Student: What chemical problem does this site pose?

Tutor: The target, a DUF6086 family protein from Streptomyces albus, offers a largely helical surface where phenylalanines and leucines lie among polar and charged groups. A binder has to cover the greasy parts without leaving polar atoms buried and unpartnered. All structures and outcomes here come from computation, not measurement.

Student: These are the starting sequences.

Target: MGAIEEDECERDATDFPAFVETLLKQHRSSQHAVLRTLLEGFTGSAVVLLQRAGLERRAVEAASTEWPFWETRATRLSASMTR

Binder: SVEDRIINPSPLRQLHDVATNVIEKLAKKQNVSPKDKQESLKALKKAKTQKQIVNVLKNLIIKILKKKGDLGAAPEIIKVAEISVKGILKFLQQ

The two are predicted to dock like this:
Amino acid sequence: MGAIEEDECERDATDFPAFVETLLKQHRSSQHAVLRTLLEGFTGSAVVLLQRAGLERRAVEAASTEWPFWETRATRLSASMTR
Amino acid sequence: SVEDRIINPSPLRQLHDVATNVIEKLAKKQNVSPKDKQESLKALKKAKTQKQIVNVLKNLIIKILKKKGDLGAAPEIIKVAEISVKGILKFLQQ
């Protein structure tokens, strides 16, 4: 029921902060080293994109204890990412 | 299908940067050989569709897990890569 509606709400791709929050949560809860590394790469990049779009407030508040870690990584990564 | 469509130049360059960061992170933290890292980056340069980019990541993930003796984890990890590429690309195309 709910999962079906979430699949049908694929058009919520404009809800990027919620997507980034999902990445943050998956990274926090994962115990597999390869999966954690993959999520560090995607999450770091996604935070750069979130910040560039001016959208980071809600996802950041949800992950506030980890924000200094992700902010530092996003700042470093942003210098190497194409606009 | 949408996954097979050529991605427009601007979102493609940005998605390549994201995938490059992921490959470099995997190579650094999961002890990927310089050869396997460069093969992945070379393949990424040629990738122009969502599916092709996911396949580059899938192939590297499988190589890493084979070395670790942990191929059983591959379906879950590849699915996360697929979902992550899809979510980022949808944002970039807006």

The opening trial is L57K, in the binder's helix 3. How does it fare?

Tutor: It is predicted to bind more tightly. Lysine lies against the target's F42 as leucine did, while the binder's L26 and A81 lose contact with the target's L38. Lysine's carbon chain can cover a ring while its charge reaches water, but the contacts don't explain the gain. L57K enters the working design.

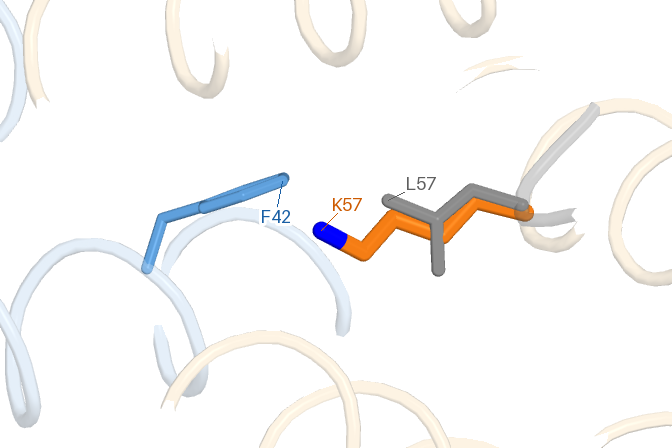
L57K beside the target's F42, with the old side chain gray, the new one orange and target residues blue. Dashes in these pictures mark polar contacts in a single prediction; the discussion ignores those that don't recur across predictions.

Student: What about R13F/K90L, in helices 1 and 4?

Tutor: The pair is predicted to weaken binding, so it is dropped. Phenylalanine rests on the target's T82, which arginine only grazed. Position 90 stays marginal, brushing the target's E10 and A13 instead of D12 and T14. Losing positive charge near acidic residues may be costly, but the two changes can't be separated.

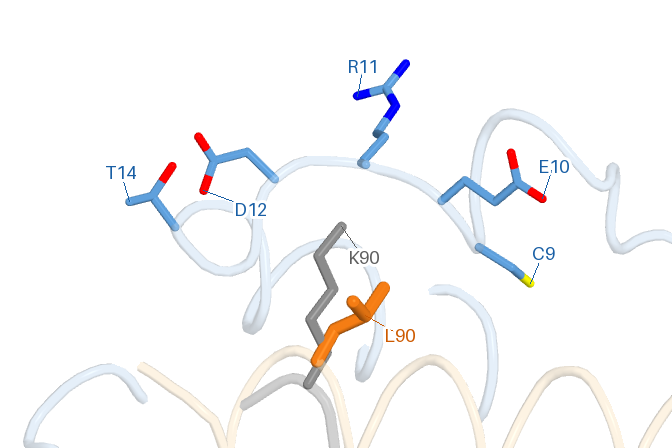
K90L with the target's C9, E10, R11, D12 and T14.

Student: And K29Q/I83E?

Tutor: The modelled interaction gets weaker. Glutamine in helix 1 trades lysine's salt bridge with the target's E40 for hydrogen bonds to T37 and E40. Position 83, in helix 4, still only skims the target's F19, now with an acid, a poor match for an aromatic ring. Either change could be responsible, and neither stays.

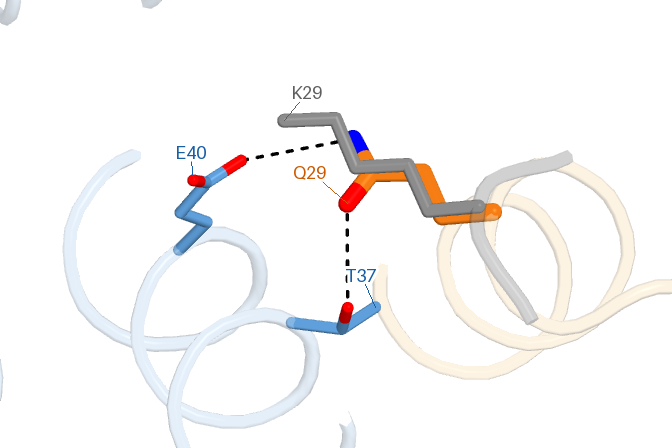
K29Q with the target's T37 and E40.

Student: What does N21L do in helix 1?

Tutor: It is expected to hurt, so asparagine remains. N21 hydrogen-bonds to the target's S45 and the backbone of G41, and touches its L77. Leucine keeps the L77 contact and adds M81, but can form neither bond. Extra greasy contact apparently doesn't repay the loss of those polar partners.

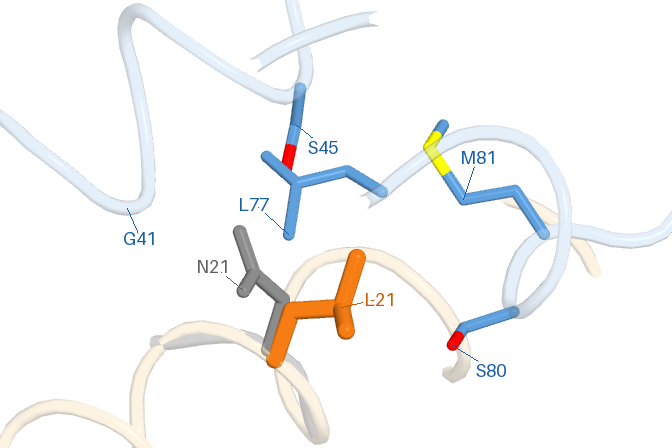
N21L among the target's G41, S45, L77, S80 and M81.

Student: How about D17E/I77M?

Tutor: Together they are predicted to diminish binding and are set aside. Glutamate in helix 1 preserves aspartate's hydrogen bonds to the target's T82, and methionine in helix 4 meets the target's H32, V34 and L35 as isoleucine did. The contacts offer no clear cause, though both new side chains are more flexible and may cost more to hold still.

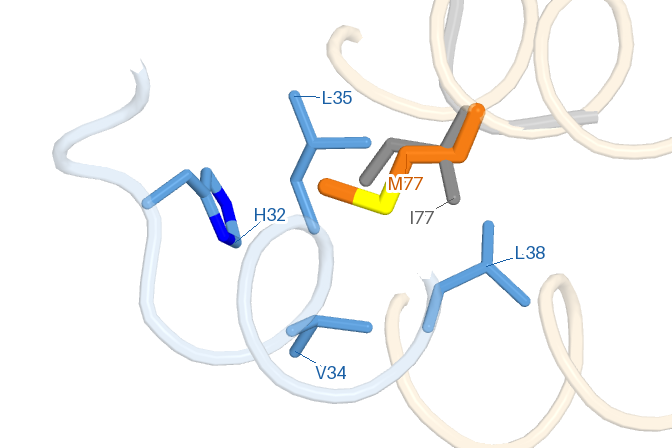
I77M with the target's H32, V34, L35 and L38.

Student: What happens with V18M, in helix 1?

Tutor: Predicted binding is about the same, and valine stays. Valine sits on the target's F42 and S45; methionine keeps S45, leaves F42 and reaches L49 and M81. With a couple of helix 4 contacts also lost, this looks like an even exchange of nonpolar surface.

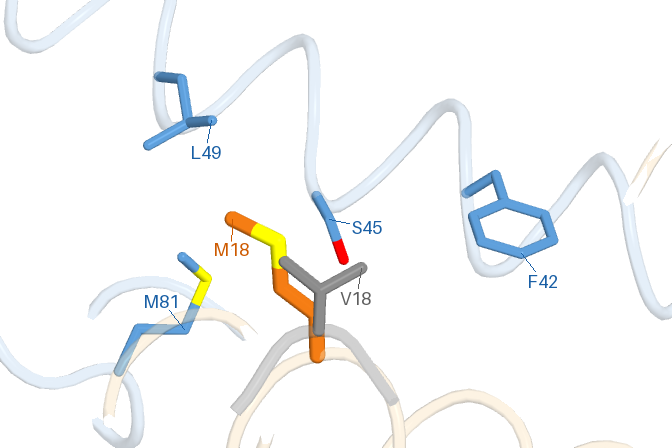
V18M with the target's F42, S45, L49 and M81.

Student: And I88F, in helix 4?

Tutor: This variant is predicted to bind more weakly and is not kept. Isoleucine touches the target's F19, whereas phenylalanine spreads across F16, F19, F42, S45, A46 and L49. A rigid ring may fit awkwardly in this version of the interface, but that is a guess. Touching more residues doesn't guarantee a better prediction.

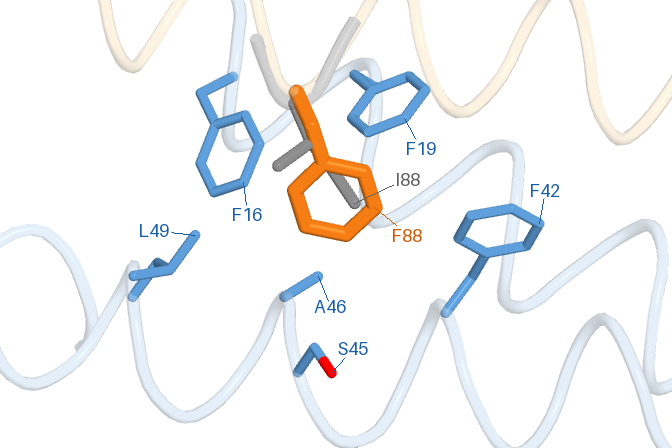
I88F among the target's F16, F19, F42, S45, A46 and L49.

Student: What comes of V85W/G87I, in the same helix?

Tutor: The modelled interaction hardly shifts, so the working design stands. Tryptophan meets the target's F42, just as valine did. Isoleucine reaches the target's C9, D12, F16 and F19, where glycine made almost no contact. Losses elsewhere, including the binder's K57 against F42, may cancel that gain.

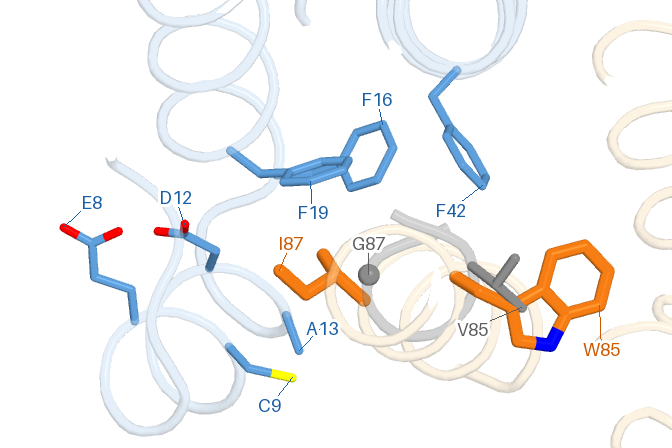
V85W/G87I with the target's E8, C9, D12, A13, F16, F19 and F42.

Student: What about L65W/L92F, in helices 3 and 4?

Tutor: They are predicted to weaken binding greatly, and both are discarded. The rings meet the same target residues as the leucines, V34 for position 65 and L49 for position 92. Meanwhile the binder's D70 loses its hydrogen bond to the target's H32, I77 leaves that histidine, and V85 leaves F42. One or both bulky groups may displace helix 4.

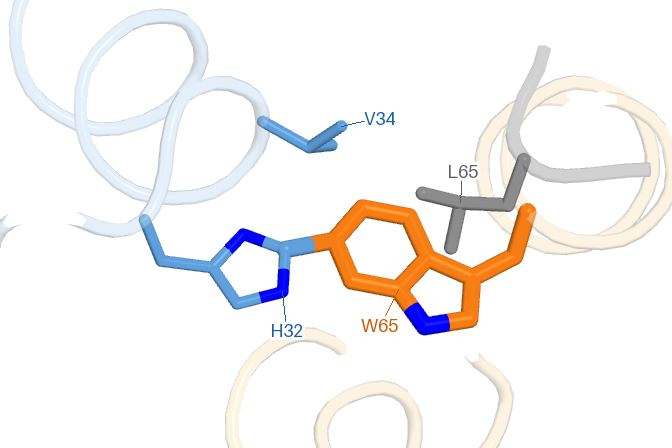
L65W beside the target's H32 and V34.

Student: How does K29G fare?

Tutor: Predicted binding is essentially unchanged, and lysine is retained. Glycine gives up the salt bridge to the target's E40 and nearly all contact with T37. That bridge therefore seems dispensable, perhaps because water competes for it. This casts more suspicion on I83E in the earlier pair, without proving it responsible.

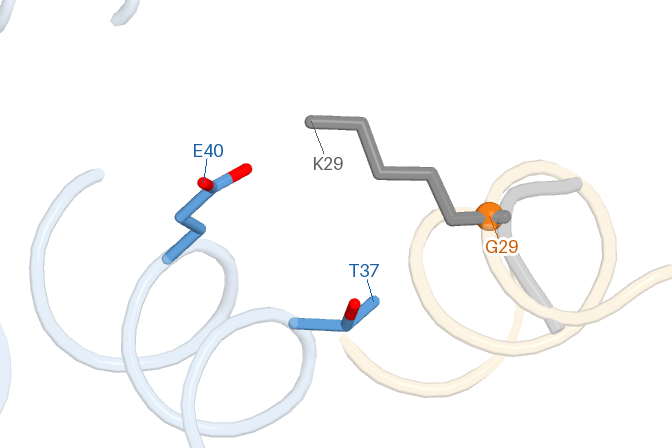
K29G with the target's T37 and E40.

Student: And K25Y/S84Y, in helices 1 and 4?

Tutor: They are expected neither to help nor to hurt, and aren't adopted. Y25 keeps lysine's contacts with the target's T37 and E40, adding R73 and a hydrogen bond to E40. Y84 extends beyond the target's F42 to F19, L23 and L39, and hydrogen-bonds to Q26. Losses may offset this, since the binder's V18 leaves F42, V80 leaves L39 and the K29 salt bridge breaks.

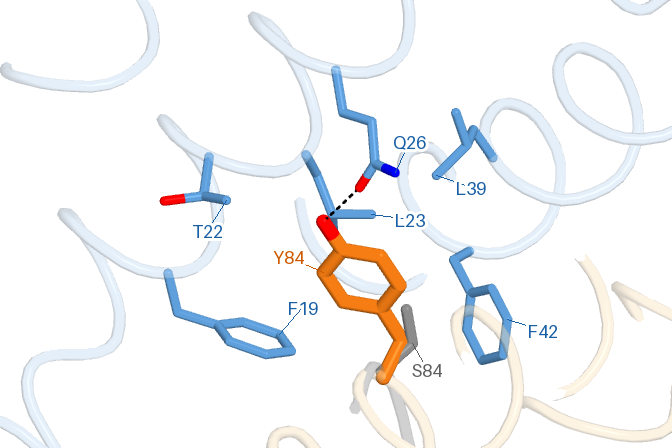
S84Y among the target's F19, T22, L23, Q26, L39 and F42.

Student: What does K25T/I88M do?

Tutor: The pair is predicted to boost binding, and both changes join L57K in the working design. Threonine lies on the target's E40 and G41, where lysine lay on T37 and E40. Methionine keeps the target's F19 and adds F16, S45 and A46, and the binder's L26 regains L38. A short side chain may suit the surface over glycine, and a flexible one may mould to the aromatic patch, but neither can be credited alone.

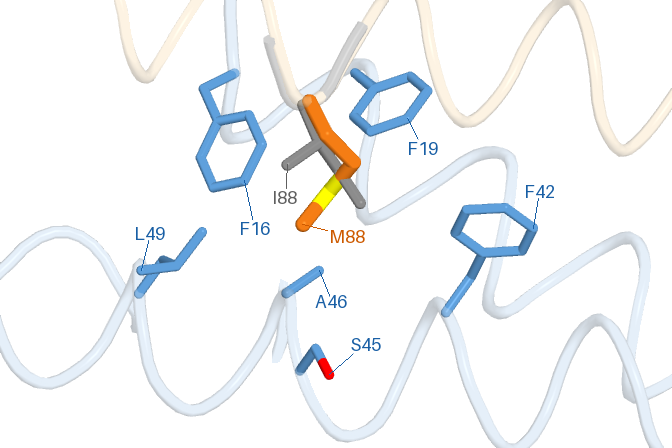
I88M among the target's F16, F19, F42, S45, A46 and L49.

Student: How about Q14E, in helix 1?

Tutor: It makes no real difference to predicted binding, so glutamine stays. Glutamine only brushes the target's L49 and T82, and glutamate only L49. A charge on this fringe can probably remain in water.

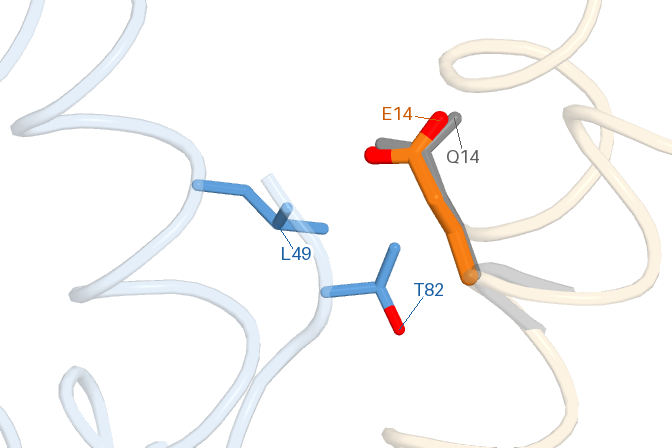
Q14E with the target's L49 and T82.

Student: And L26I/F91A, in helices 1 and 4?

Tutor: The modelled interaction weakens, and the pair is dropped. Isoleucine keeps leucine's contacts with the target's T37 and L38, while alanine keeps F16 but loses phenylalanine's reach to L49. Removing the ring plausibly uncovers greasy surface. However, the binder's Q30, I61 and I64 also lose contacts near position 26, so isoleucine may share the cost.

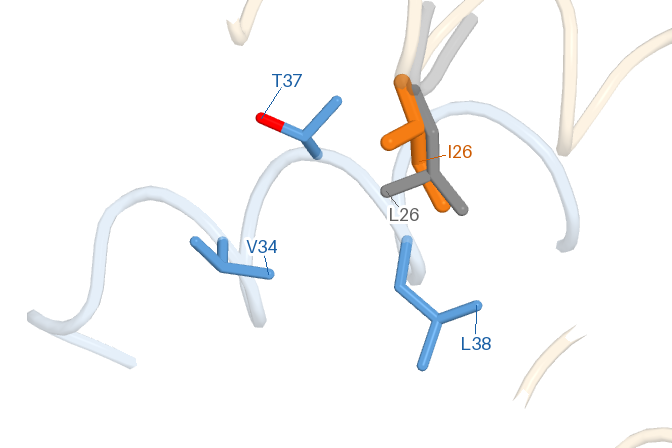
L26I with the target's V34, T37 and L38.

Student: What happens with D70N/S84N, in helix 4?

Tutor: These are expected to hurt and aren't carried forward. N70 still hydrogen-bonds to the target's H32, but lacks aspartate's charge. N84 touches the target's F42 as serine did, bringing an amide into greasy surroundings, and the binder's L26 and V80 lose L38. Size alone is an unlikely cause, since tyrosine was tolerated at 84 in another pair.

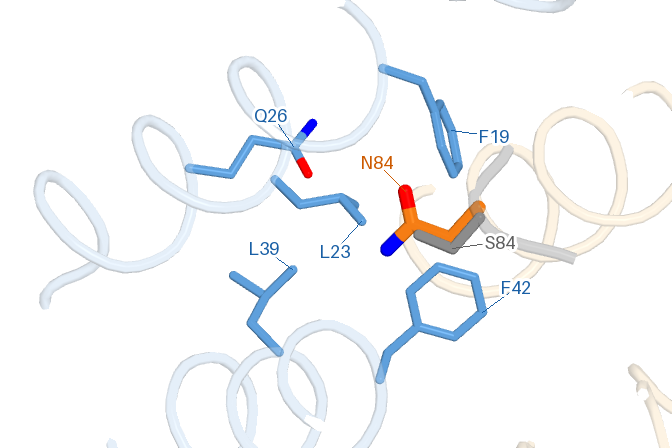
S84N among the target's F19, L23, Q26, L39 and F42.

Student: What about I83V?

Tutor: Predicted binding holds steady, and isoleucine remains. Both side chains scarcely reach the target's F19, so trimming one carbon probably removes little from the interface.

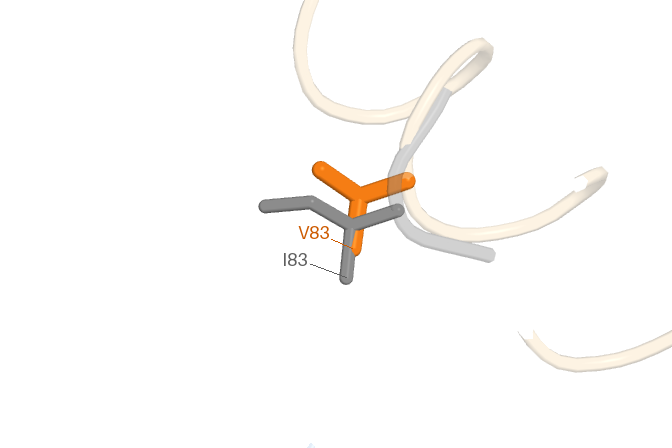
I83V, with no target residue close enough to be drawn.

Student: And Q30H/M88I?

Tutor: The modelled interaction is about as strong as before, so neither is adopted. In the loop after helix 1, histidine keeps glutamine's hydrogen bond to the target's T37 but loses the one to A33's backbone. Isoleucine touches the target's F19 and F42, giving up F16, S45 and A46. Either methionine is not essential or histidine compensates for its loss.

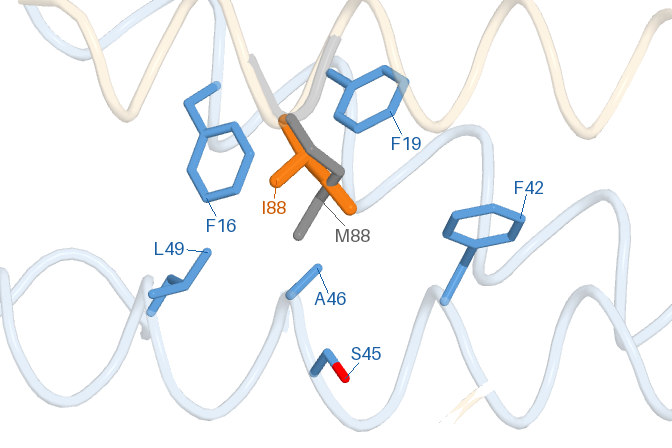
M88I among the target's F16, F19, F42, S45, A46 and L49.

Student: How does K29G/M88F fare?

Tutor: It is predicted to bind about as well as the working design, which stays as it is. Glycine again loses the bridge to the target's E40. Phenylalanine adds the target's F42 and L49 to methionine's partners, while the binder's V18 and L92 lose those same residues. The ring was unfavorable earlier, so its effect may depend on the surrounding sequence.

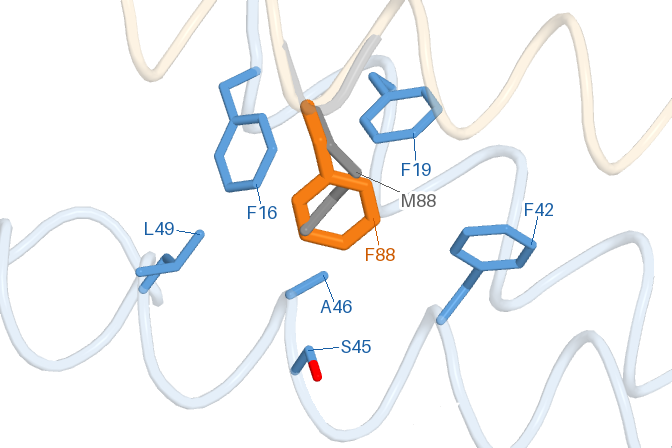
M88F among the target's F16, F19, F42, S45, A46 and L49.

Student: Which design comes out best overall?

Tutor: The one carrying K25T/L57K/I88M. It is predicted to bind far more tightly than the start, and its interface is modelled with confidence.

Final binder: SVEDRIINPSPLRQLHDVATNVIETLAKKQNVSPKDKQESLKALKKAKTQKQIVNVKKNLIIKILKKKGDLGAAPEIIKVAEISVKGMLKFLQQ

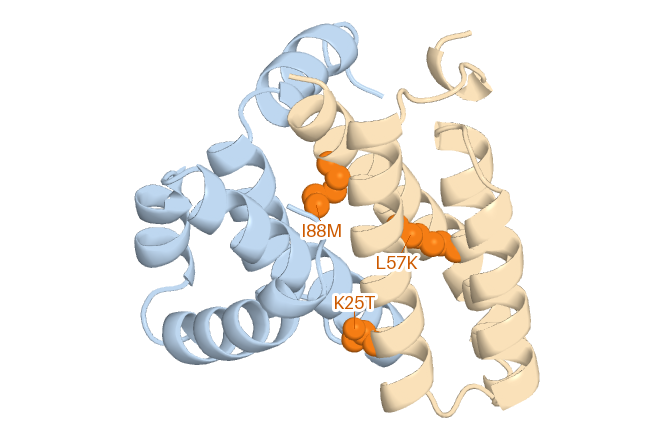
The whole final complex, with the target pale blue, the binder pale orange and side chains that differ from the start as orange spheres.

Student: So what does this target want from a binder?

Tutor: The predictions favor a broad nonpolar face with a few well-placed polar groups. The binder's V18, V22 and V85 cover the target's F42, with lysine preferred to leucine at nearby position 57. L26, I61, I64, L65, I77 and V80 cover the target's V34, L35 and L38, while M88, F91 and L92 cover the patch around F16, F19 and L49. Methionine at 88 is favored together with threonine at 25, though other hydrophobic residues at 88 are tolerated in some combinations.

Among polar positions, the clearest preference is for N21, bonding to the target's G41 and S45. The favored design also pairs its D17, Q30 and D70 with the target's T82, T37 and H32, respectively. Binder positions 14 and 29 look permissive.

The predictions argue against leucine at 21 and, above all, against large rings at 65 and 92 together. More tentatively, since these changes came in pairs, they discourage an acid at 83, an amide at 84, losing the ring at 91 and making both 13 and 90 greasy. Added bulk appears to offer little when it displaces contacts the binder already has.